An arginine projects from a helix in the middle of the binding site on this anti-sigma factor antagonist, offering an antibody both a charged tip and a long aliphatic stem. A hydrophobic patch lies nearby.

The target sequence is: MPLSVSLSIEGDTTVIELTGELDAKTAPEFHQTIEKAAGHGTGTVEIRMAGVGYMASAGLRSLVFAQQKVGSGVTIKVVGAIEPVSRTIRTAGLDRSIQLSDG

The starting antibody Fv is: VH: QVQLQQPGAEVVKPGASVRLSCKASGYTFIYYFMNWVKQRPGQGLEWIGNIYPKTGNTNHNEKFKSKATLTADTSSSTAYMQLSSLTSDDSAVYYCARLEMLYPDEVYWGQGTTLTVSS VL: DVQMTQSPASLSVSVGETVTITCRASENIKNELAWYQQKQGKSPQLLVYAADNLAAGVPSRFSGSGSGTQYSLKINSLQSEDFGSYYCQHENVFNPTFGSGTKLEIK

Here is the predicted structure of the unmutated complex.
């Protein structure tokens, strides 16, 4: 399944919207988008995942990369992740530094 | 240049505990899971567990959950595995490894520590 | 937990031959599979990731393939430096299961 990635800015929030499957084949596009998002310098990066039907371990690595790239002063939000995806994020312990919310 | 440094050998007595170390350099330690893998002589690879150093969260192969305790010291960029109640079955080479899979240049293995449990 | 069944357990072949090693997962692992080579006394080295991507510096005579539950590593025109053990691995953060291994011996 391909991944569609879009990037926009809404006030002091950079928005990354993902649709499709996030795996080792599709993660590179997400990584490139994270680098662009970090360059915007907004206080929040919001990753909308309501359209993500599957997230492999490559997706977890992408979220770790986002933390590394934006730094500790930027809030990262994951919005609308389906329960299997949000459970994976929590099991890895990433929810201690990434905000999870419902869409 | 990513490096994972492990002591070459440890010799311990049955019933004791040992703490194996893996010192990381050349990358930002807290952002990568550190994995531990067991290999007995002439045998295959067995994953033991991992730790995410930024949060301290651990995951274990159920077989090793009571045997292995995983910790990390972020100030020294060092991961630790403590093995308890040692028996001859614990004699093996133990590797630490980064097993991240997005890019081939993100996978690194230590050289392994040979643990000998001997009376 | 995903079980990885690897075959054959060992194989004795001549330089120049073509070898195929297989790995079957107990469930669909969606191409999240790596292949490693381990030479005696050394740590494992990554050959293939995401089922069919060759790691940097790995000779083109190696290739990975497969999908779903069935995966293969192929070595064309075997060279003397290819002897050693080969392992498949499910690329999973919470339970990266290794196959039992294939020992490749050069005649």
């Amino acid at each position: 399944m391909p991944l569609s990635v879009s990037l926009s800015i809404e006030g002091d929030t950079t928005v990354i919207e993902l649709t499709g499957e996030l795996d080792a084949k599709t993660a590179p596009e997400f990584h490139q988008t994270i680098e662009k998002a970090a360059g915007h310098g907004t206080g929040t990066v919001e990753i909308r995942m309501a359209g993500v039907g599957y997230m492999a371990s490559a997706g977890l690595r992408s979220l770790v990369f986002a933390q590394q790239k934006v730094g500790s002063g930027v809030t990262i939000k994951v919005v609308g992740a389906i329960e299997p995806v949000s459970r994976t994020i929590r099991t890895a312990g990433l929810d201690r530094s990434i905000q999870l919310s419902d869409g | 240049q990513v490096q994972l440094q492990q002591p070459g050998a440890e010799v311990v007595k049955p019933g004791a505990s040992v703490r194996l170390s893996c010192k990381a350099s050349g990358y930002t330690f807290i952002y990568y899971f550190m994995n531990w893998v067991k290999q007995r002589p002439g045998q295959g690879l067995e994953w033991i567990g991992n730790i995410y150093p930024k949060t301290g969260n651990t995951n274990h192969n159920e077989k090793f959950k009571s045997k292995a305790t995983l910790t990390a010291d972020t100030s020294s960029s060092t991961a630790y595995m403590q093995l308890s109640s040692l028996t001859s079955d614990d004699s093996a080479v133990y590797y630490c490894a980064r097993l991240e899979m997005l890019y081939p240049d993100e996978v690194y293995w230590g050289q392994g520590t040979t643990l000998t449990v001997s009376s | 937990d995903v079980q990885m069944t690897q075959s054959p357990a060992s194989l004795s072949v001549s330089v120049g031959e073509t070898v195929t090693i297989t790995c079957r997962a107990s469930e669909n692992i969606k191409n999240e599979l790596a292949w490693y080579q381990q030479k005696q006394g050394k740590s494992p080295q990554l050959l293939v990731y995401a089922a069919d991507n060759l790691a940097a510096g790995v000779p083109s005579r190696f290739s990975g393939s497969g999908s779903g539950t069935q995966y293969s590593l192929k070595i064309n025109s075997l060279q003397s430096e290819d002897f050693g053990s080969y392992y498949c691995q499910h690329e999973n953060v919470f339970n990266p299961t290794f196959g039992s291994g294939t020992k490749l011996e050069i005649k």

All structures and binding effects described here come from computation, not experiment. Numbering is sequential along each chain. Antibody residues are marked HC (heavy chain) or LC (light chain), and unmarked residues are the target's.

At the start, that arginine, R61, is surrounded by HC Y32, HC E100, HC L102 and HC E106. HC Y52 covers V64 and L94, while the light chain reaches Y54, S57 and L60. Each variant is compared with the parent sequence, the best design up to that point.

## Variant 1

HC Y52P with LC N31R is expected to reduce affinity sharply. HC Y52 lies against V64 and L94 and hydrogen-bonds to Q67, whereas LC N31 only grazes K25. The variant has no reliable pose, but proline probably leaves the patch uncovered and may distort the loop.

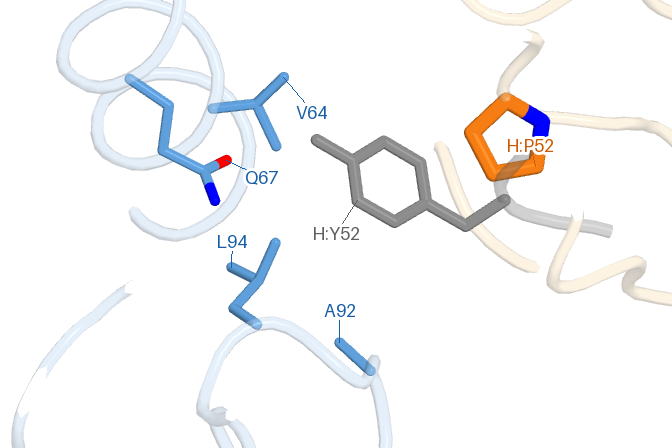
HC Y52P is shown with the old side chain in gray, the new one in orange, and target V64, Q67, A92 and L94 in blue. Throughout, dashed lines are the polar contacts of just the one model drawn; the description keeps to bonds found in a majority of the models.

## Variant 2

Pairing HC Y31N with LC K30V is also expected to reduce affinity greatly. In the parent, HC Y31 spans V64, Q67 and Q68, and LC K30 leans on Y54. Both replacements are shorter and may fall out of reach, though no dependable structure confirms this.

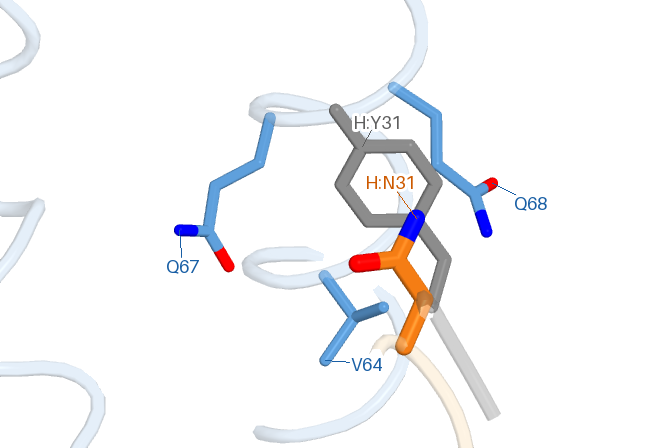
HC Y31N appears beside target V64, Q67 and Q68.

## Variant 3

A large reduction in affinity is expected from HC Y31S plus HC N57H. Serine removes the same ring, and histidine replaces an amide that bonds to the T91 backbone beside A92 and G93. With the variant's placement uncertain, either loss could be responsible.

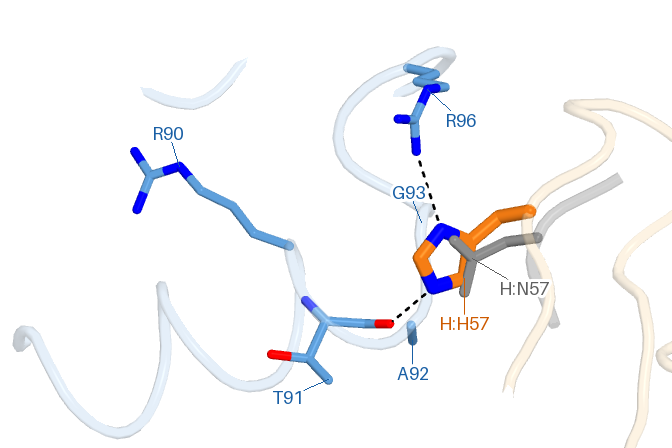
HC N57H is drawn with target T91, A92, G93 and R96.

## Variant 4

HC F33Y and LC N31D together are expected to reduce affinity. The original residues merely brush A92 and K25, respectively, and the variant cannot be placed confidently, so the contacts do not explain the result.

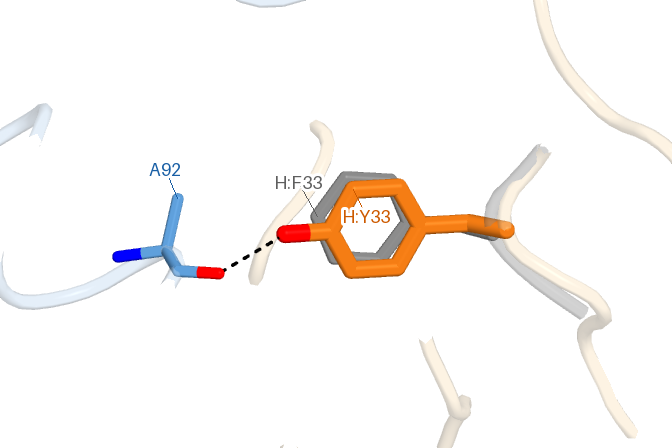
HC F33Y is shown near target A92.

## Variant 5

With HC N59Q and LC D52E, affinity is expected to stay about the same. The longer glutamine reaches T91 and bonds to its backbone, HC N57 gains a hydrogen bond to R96, and the light-chain swap loses a faint contact with K25. The new polar contacts may only repay the cost of shedding water. The parent sequence is kept.

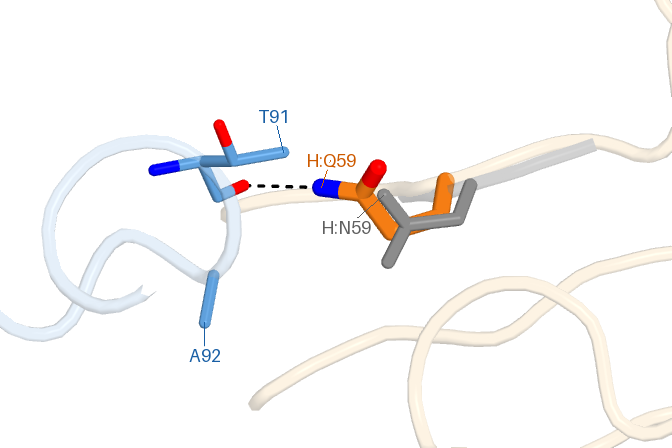
HC N59Q appears with target T91 and A92.

## Variant 6

The neighbouring swaps HC Y31V and HC Y32F are expected to reduce affinity. Valine offers less surface to V64, Q67 and Q68, and phenylalanine lacks the hydroxyl with which HC Y32 can bond to R61. Either could matter, but no reliable pose shows which.

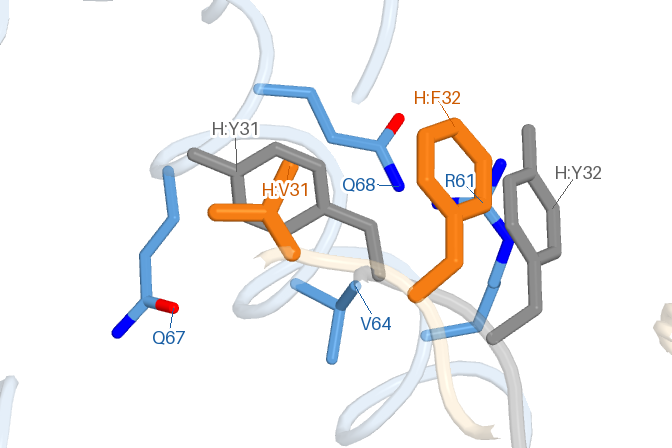
HC Y31V and HC Y32F are drawn with target R61, V64, Q67 and Q68.

## Variant 7

HC K54L with LC F94L is expected to enhance affinity greatly. LC L94 keeps the ring's contacts with L60, T91 and A92 but gives up T88, while HC position 54 still only skims Q67 and S97.

More changes in CDR-H3: HC Y103 gains a backbone hydrogen bond to target H31, HC P104 meets F65, and HC D105 takes over the R61 salt bridge from HC E106. Elsewhere, HC Y31 loses V64. The smaller light-chain side chain may let the antibody settle differently, or removing lysine may help near the positive R96. Both swaps enter the parent sequence.

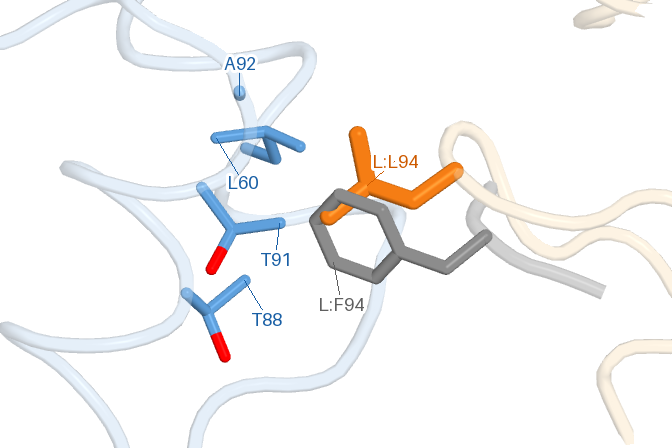
LC F94L is shown among target L60, T88, T91 and A92.

## Variant 8

Reduced affinity is expected when HC Y31L accompanies LC N92Y. Leucine contacts V64 instead of Q67 and Q68, and the new tyrosine only grazes T88. HC Y32 and HC Y52 lose their hydrogen bonds to Q68 and Q67, respectively. Loosening the hold on these glutamines seems to outweigh a restored salt bridge between HC E106 and R61.

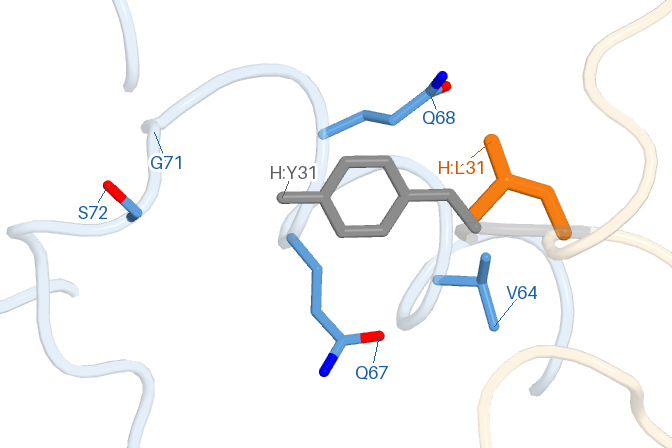
HC Y31L appears alongside target V64, Q67 and Q68.

## Variant 9

HC Y103L plus HC P104D is expected to leave affinity essentially unchanged. The backbone bond to target H31 goes and the aspartate finds no lasting partner, but leucine inherits the proline's contact with F65, which may compensate. Neither swap is carried forward.

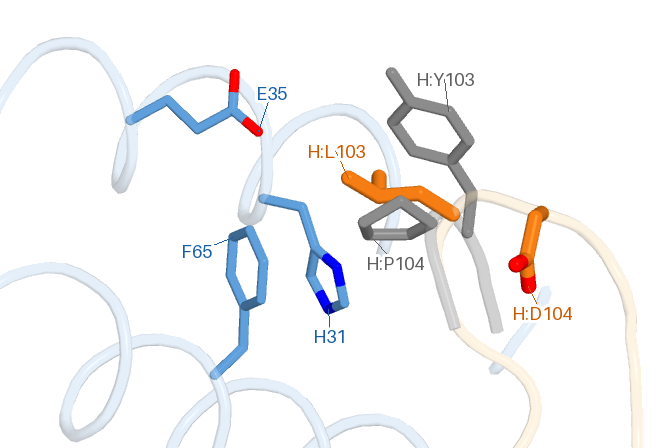
HC Y103L and HC P104D are shown with target H31, E35 and F65.

## Variant 10

Combining HC Y52F and LC K30R is expected to enhance affinity. Phenylalanine still covers V64 and L94 without bonding to Q67, suggesting that the ring matters more than the hydroxyl. Arginine keeps the Y54 contact and adds a salt bridge to E21, a plausible source of the gain. HC Y31 regains V64, while HC T55 and HC N57 lose some packing. This becomes the parent sequence.

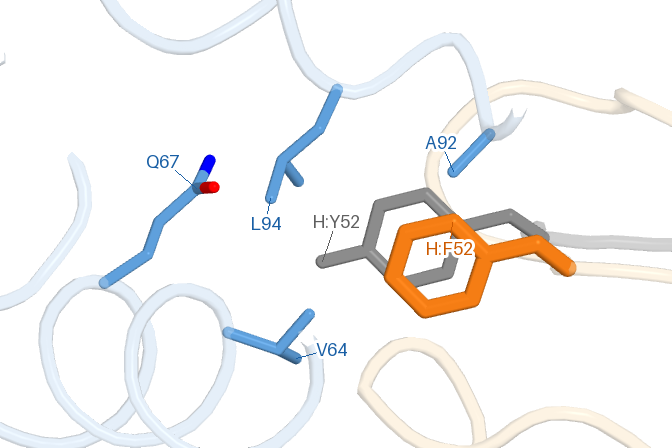
HC Y52F is drawn beside target V64, Q67, A92 and L94.

## Variant 11

HC Y32V with LC R30E is expected to reduce affinity severely. Valine loses the tyrosine's contacts with R61 and Q68. Glutamate still touches Y54, but it puts negative charge near E21 and D23, probably turning attraction into repulsion.

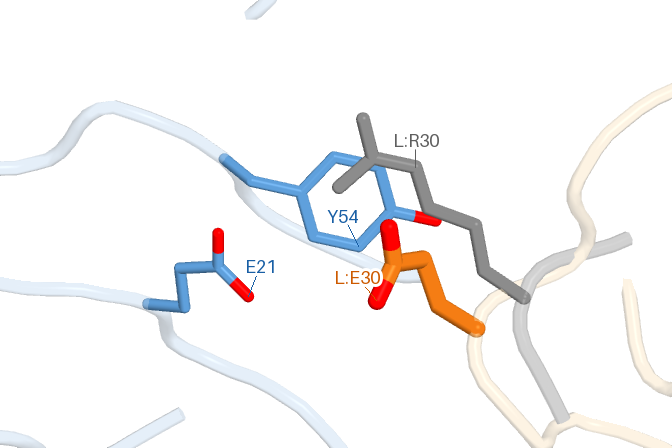
LC R30E appears with target E21 and Y54.

## Variant 12

For HC F33T and LC E32L, the expectation is a steep reduction in affinity. LC E32 rests on A56 and hydrogen-bonds to the S57 backbone, a bond that a leucine side chain cannot make. HC F33 scarcely reaches A92 but might support the surrounding loops. Without a trustworthy pose, both explanations are tentative.

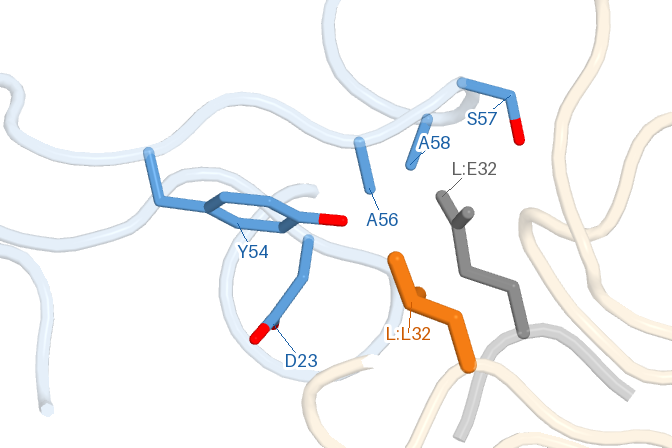
LC E32L is shown near target Y54, A56, S57 and A58.

## Variant 13

Together, HC Y31H and HC Y103L are expected to reduce affinity substantially. Histidine keeps Q68 but loses V64 and the backbone bond to R61. Leucine gives up target H31 and E35, this time without picking up F65. HC P104 also leaves F65 and HC D105 loses its R61 salt bridge, suggesting that CDR-H3 loosens.

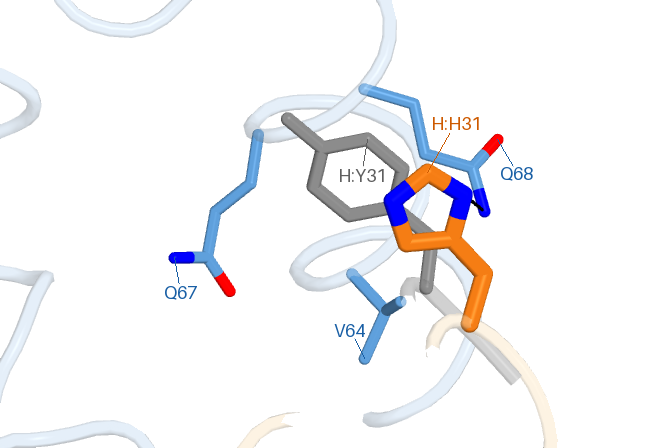
HC Y31H is drawn with target V64, Q67 and Q68.

## Variant 14

Enhanced affinity is expected from HC T55I with HC N59L. Isoleucine stays against G93 and trades a backbone hydrogen bond to R96 for packing against it. Leucine turns a marginal T91 contact into a full one, and HC N57 regains G93. Extra nonpolar surface appears to suit this edge of the site, and both swaps join the parent sequence.

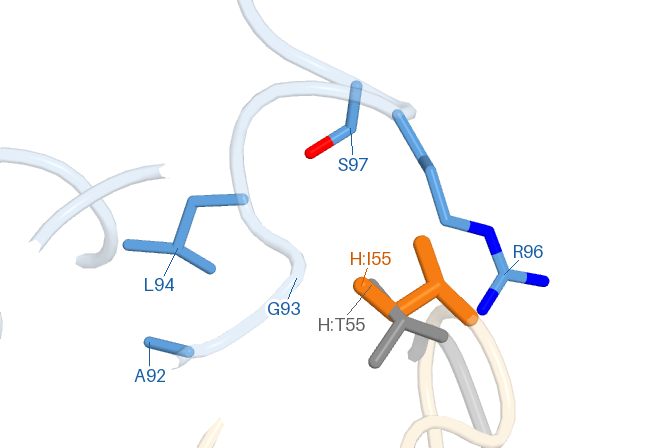
HC T55I appears beside target G93, L94, R96 and S97.

## Variant 15

LC E32W plus LC L94S is expected to reduce affinity greatly. Tryptophan loses the glutamate's contacts with Y54, A56 and S57, and serine touches R87 instead of T88, T91 and A92. The antibody binds in a different orientation in the model, perhaps because two light-chain anchors go at once.

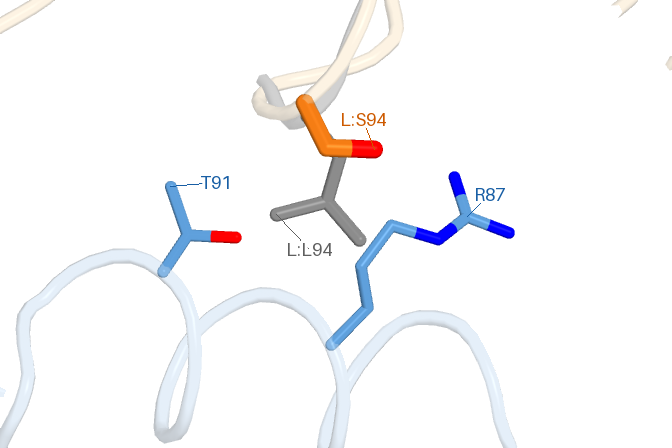
LC L94S is shown with target R87 and T91, with the old binder overlaid on the new pose.

## Variant 16

The swaps HC N57R and HC E100F are expected to reduce affinity. Arginine bonds to the backbone of T91 rather than A92 and leaves G93. Phenylalanine still lies against R61 but cannot form the glutamate's salt bridge, a likely cost. The parent sequence stands.

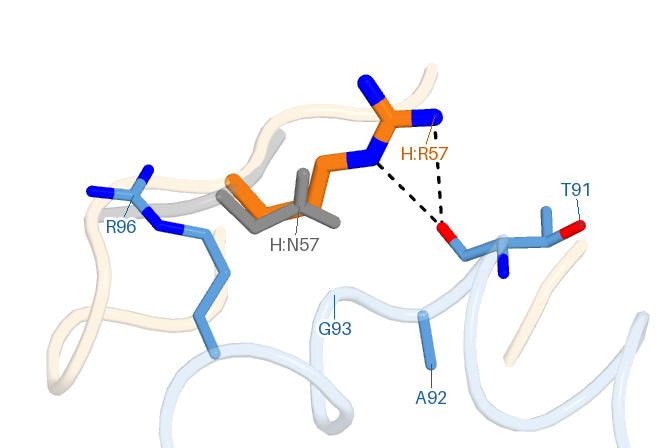
HC N57R is drawn with target T91, A92, G93 and R96.

## What this target wants

The best design is variant 14, which is expected to bind far more tightly than the starting antibody and has a confidently modelled interface. It carries HC Y52F, HC K54L, HC T55I, HC N59L, LC K30R and LC F94L.

Its sequence is: VH: QVQLQQPGAEVVKPGASVRLSCKASGYTFIYYFMNWVKQRPGQGLEWIGNIFPLIGNTLHNEKFKSKATLTADTSSSTAYMQLSSLTSDDSAVYYCARLEMLYPDEVYWGQGTTLTVSS VL: DVQMTQSPASLSVSVGETVTITCRASENIRNELAWYQQKQGKSPQLLVYAADNLAAGVPSRFSGSGSGTQYSLKINSLQSEDFGSYYCQHENVLNPTFGSGTKLEIK

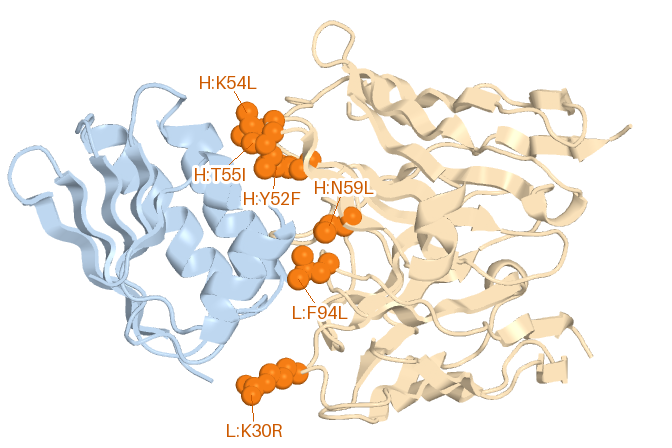
The final complex shows the target in pale blue and the binder in pale orange, with side chains that differ from the start as orange spheres.

Because the swaps come in pairs, preferences at single positions are inferences. Around R61 and its helix, the predictions favor tyrosines at HC 31 and HC 32 and an acid at HC 100, with HC L102 packing alongside. They favor an aromatic ring at HC 52 over V64 and L94, and aliphatic side chains at HC 54, HC 55, HC 59 and LC 94 along the stretch from T88 to S97. Asparagine suits HC 57, where it bonds to the target backbone. On the other side, LC 30 does best as a long positive side chain facing E21, and LC 32 as a glutamate bonding to Y54 and S57.

The predictions argue against shrinking the CDR-H1 tyrosines, putting proline at HC 52 or serine at LC 94, bringing negative charge near E21 and D23, and replacing HC E100 or LC E32 with hydrophobic residues.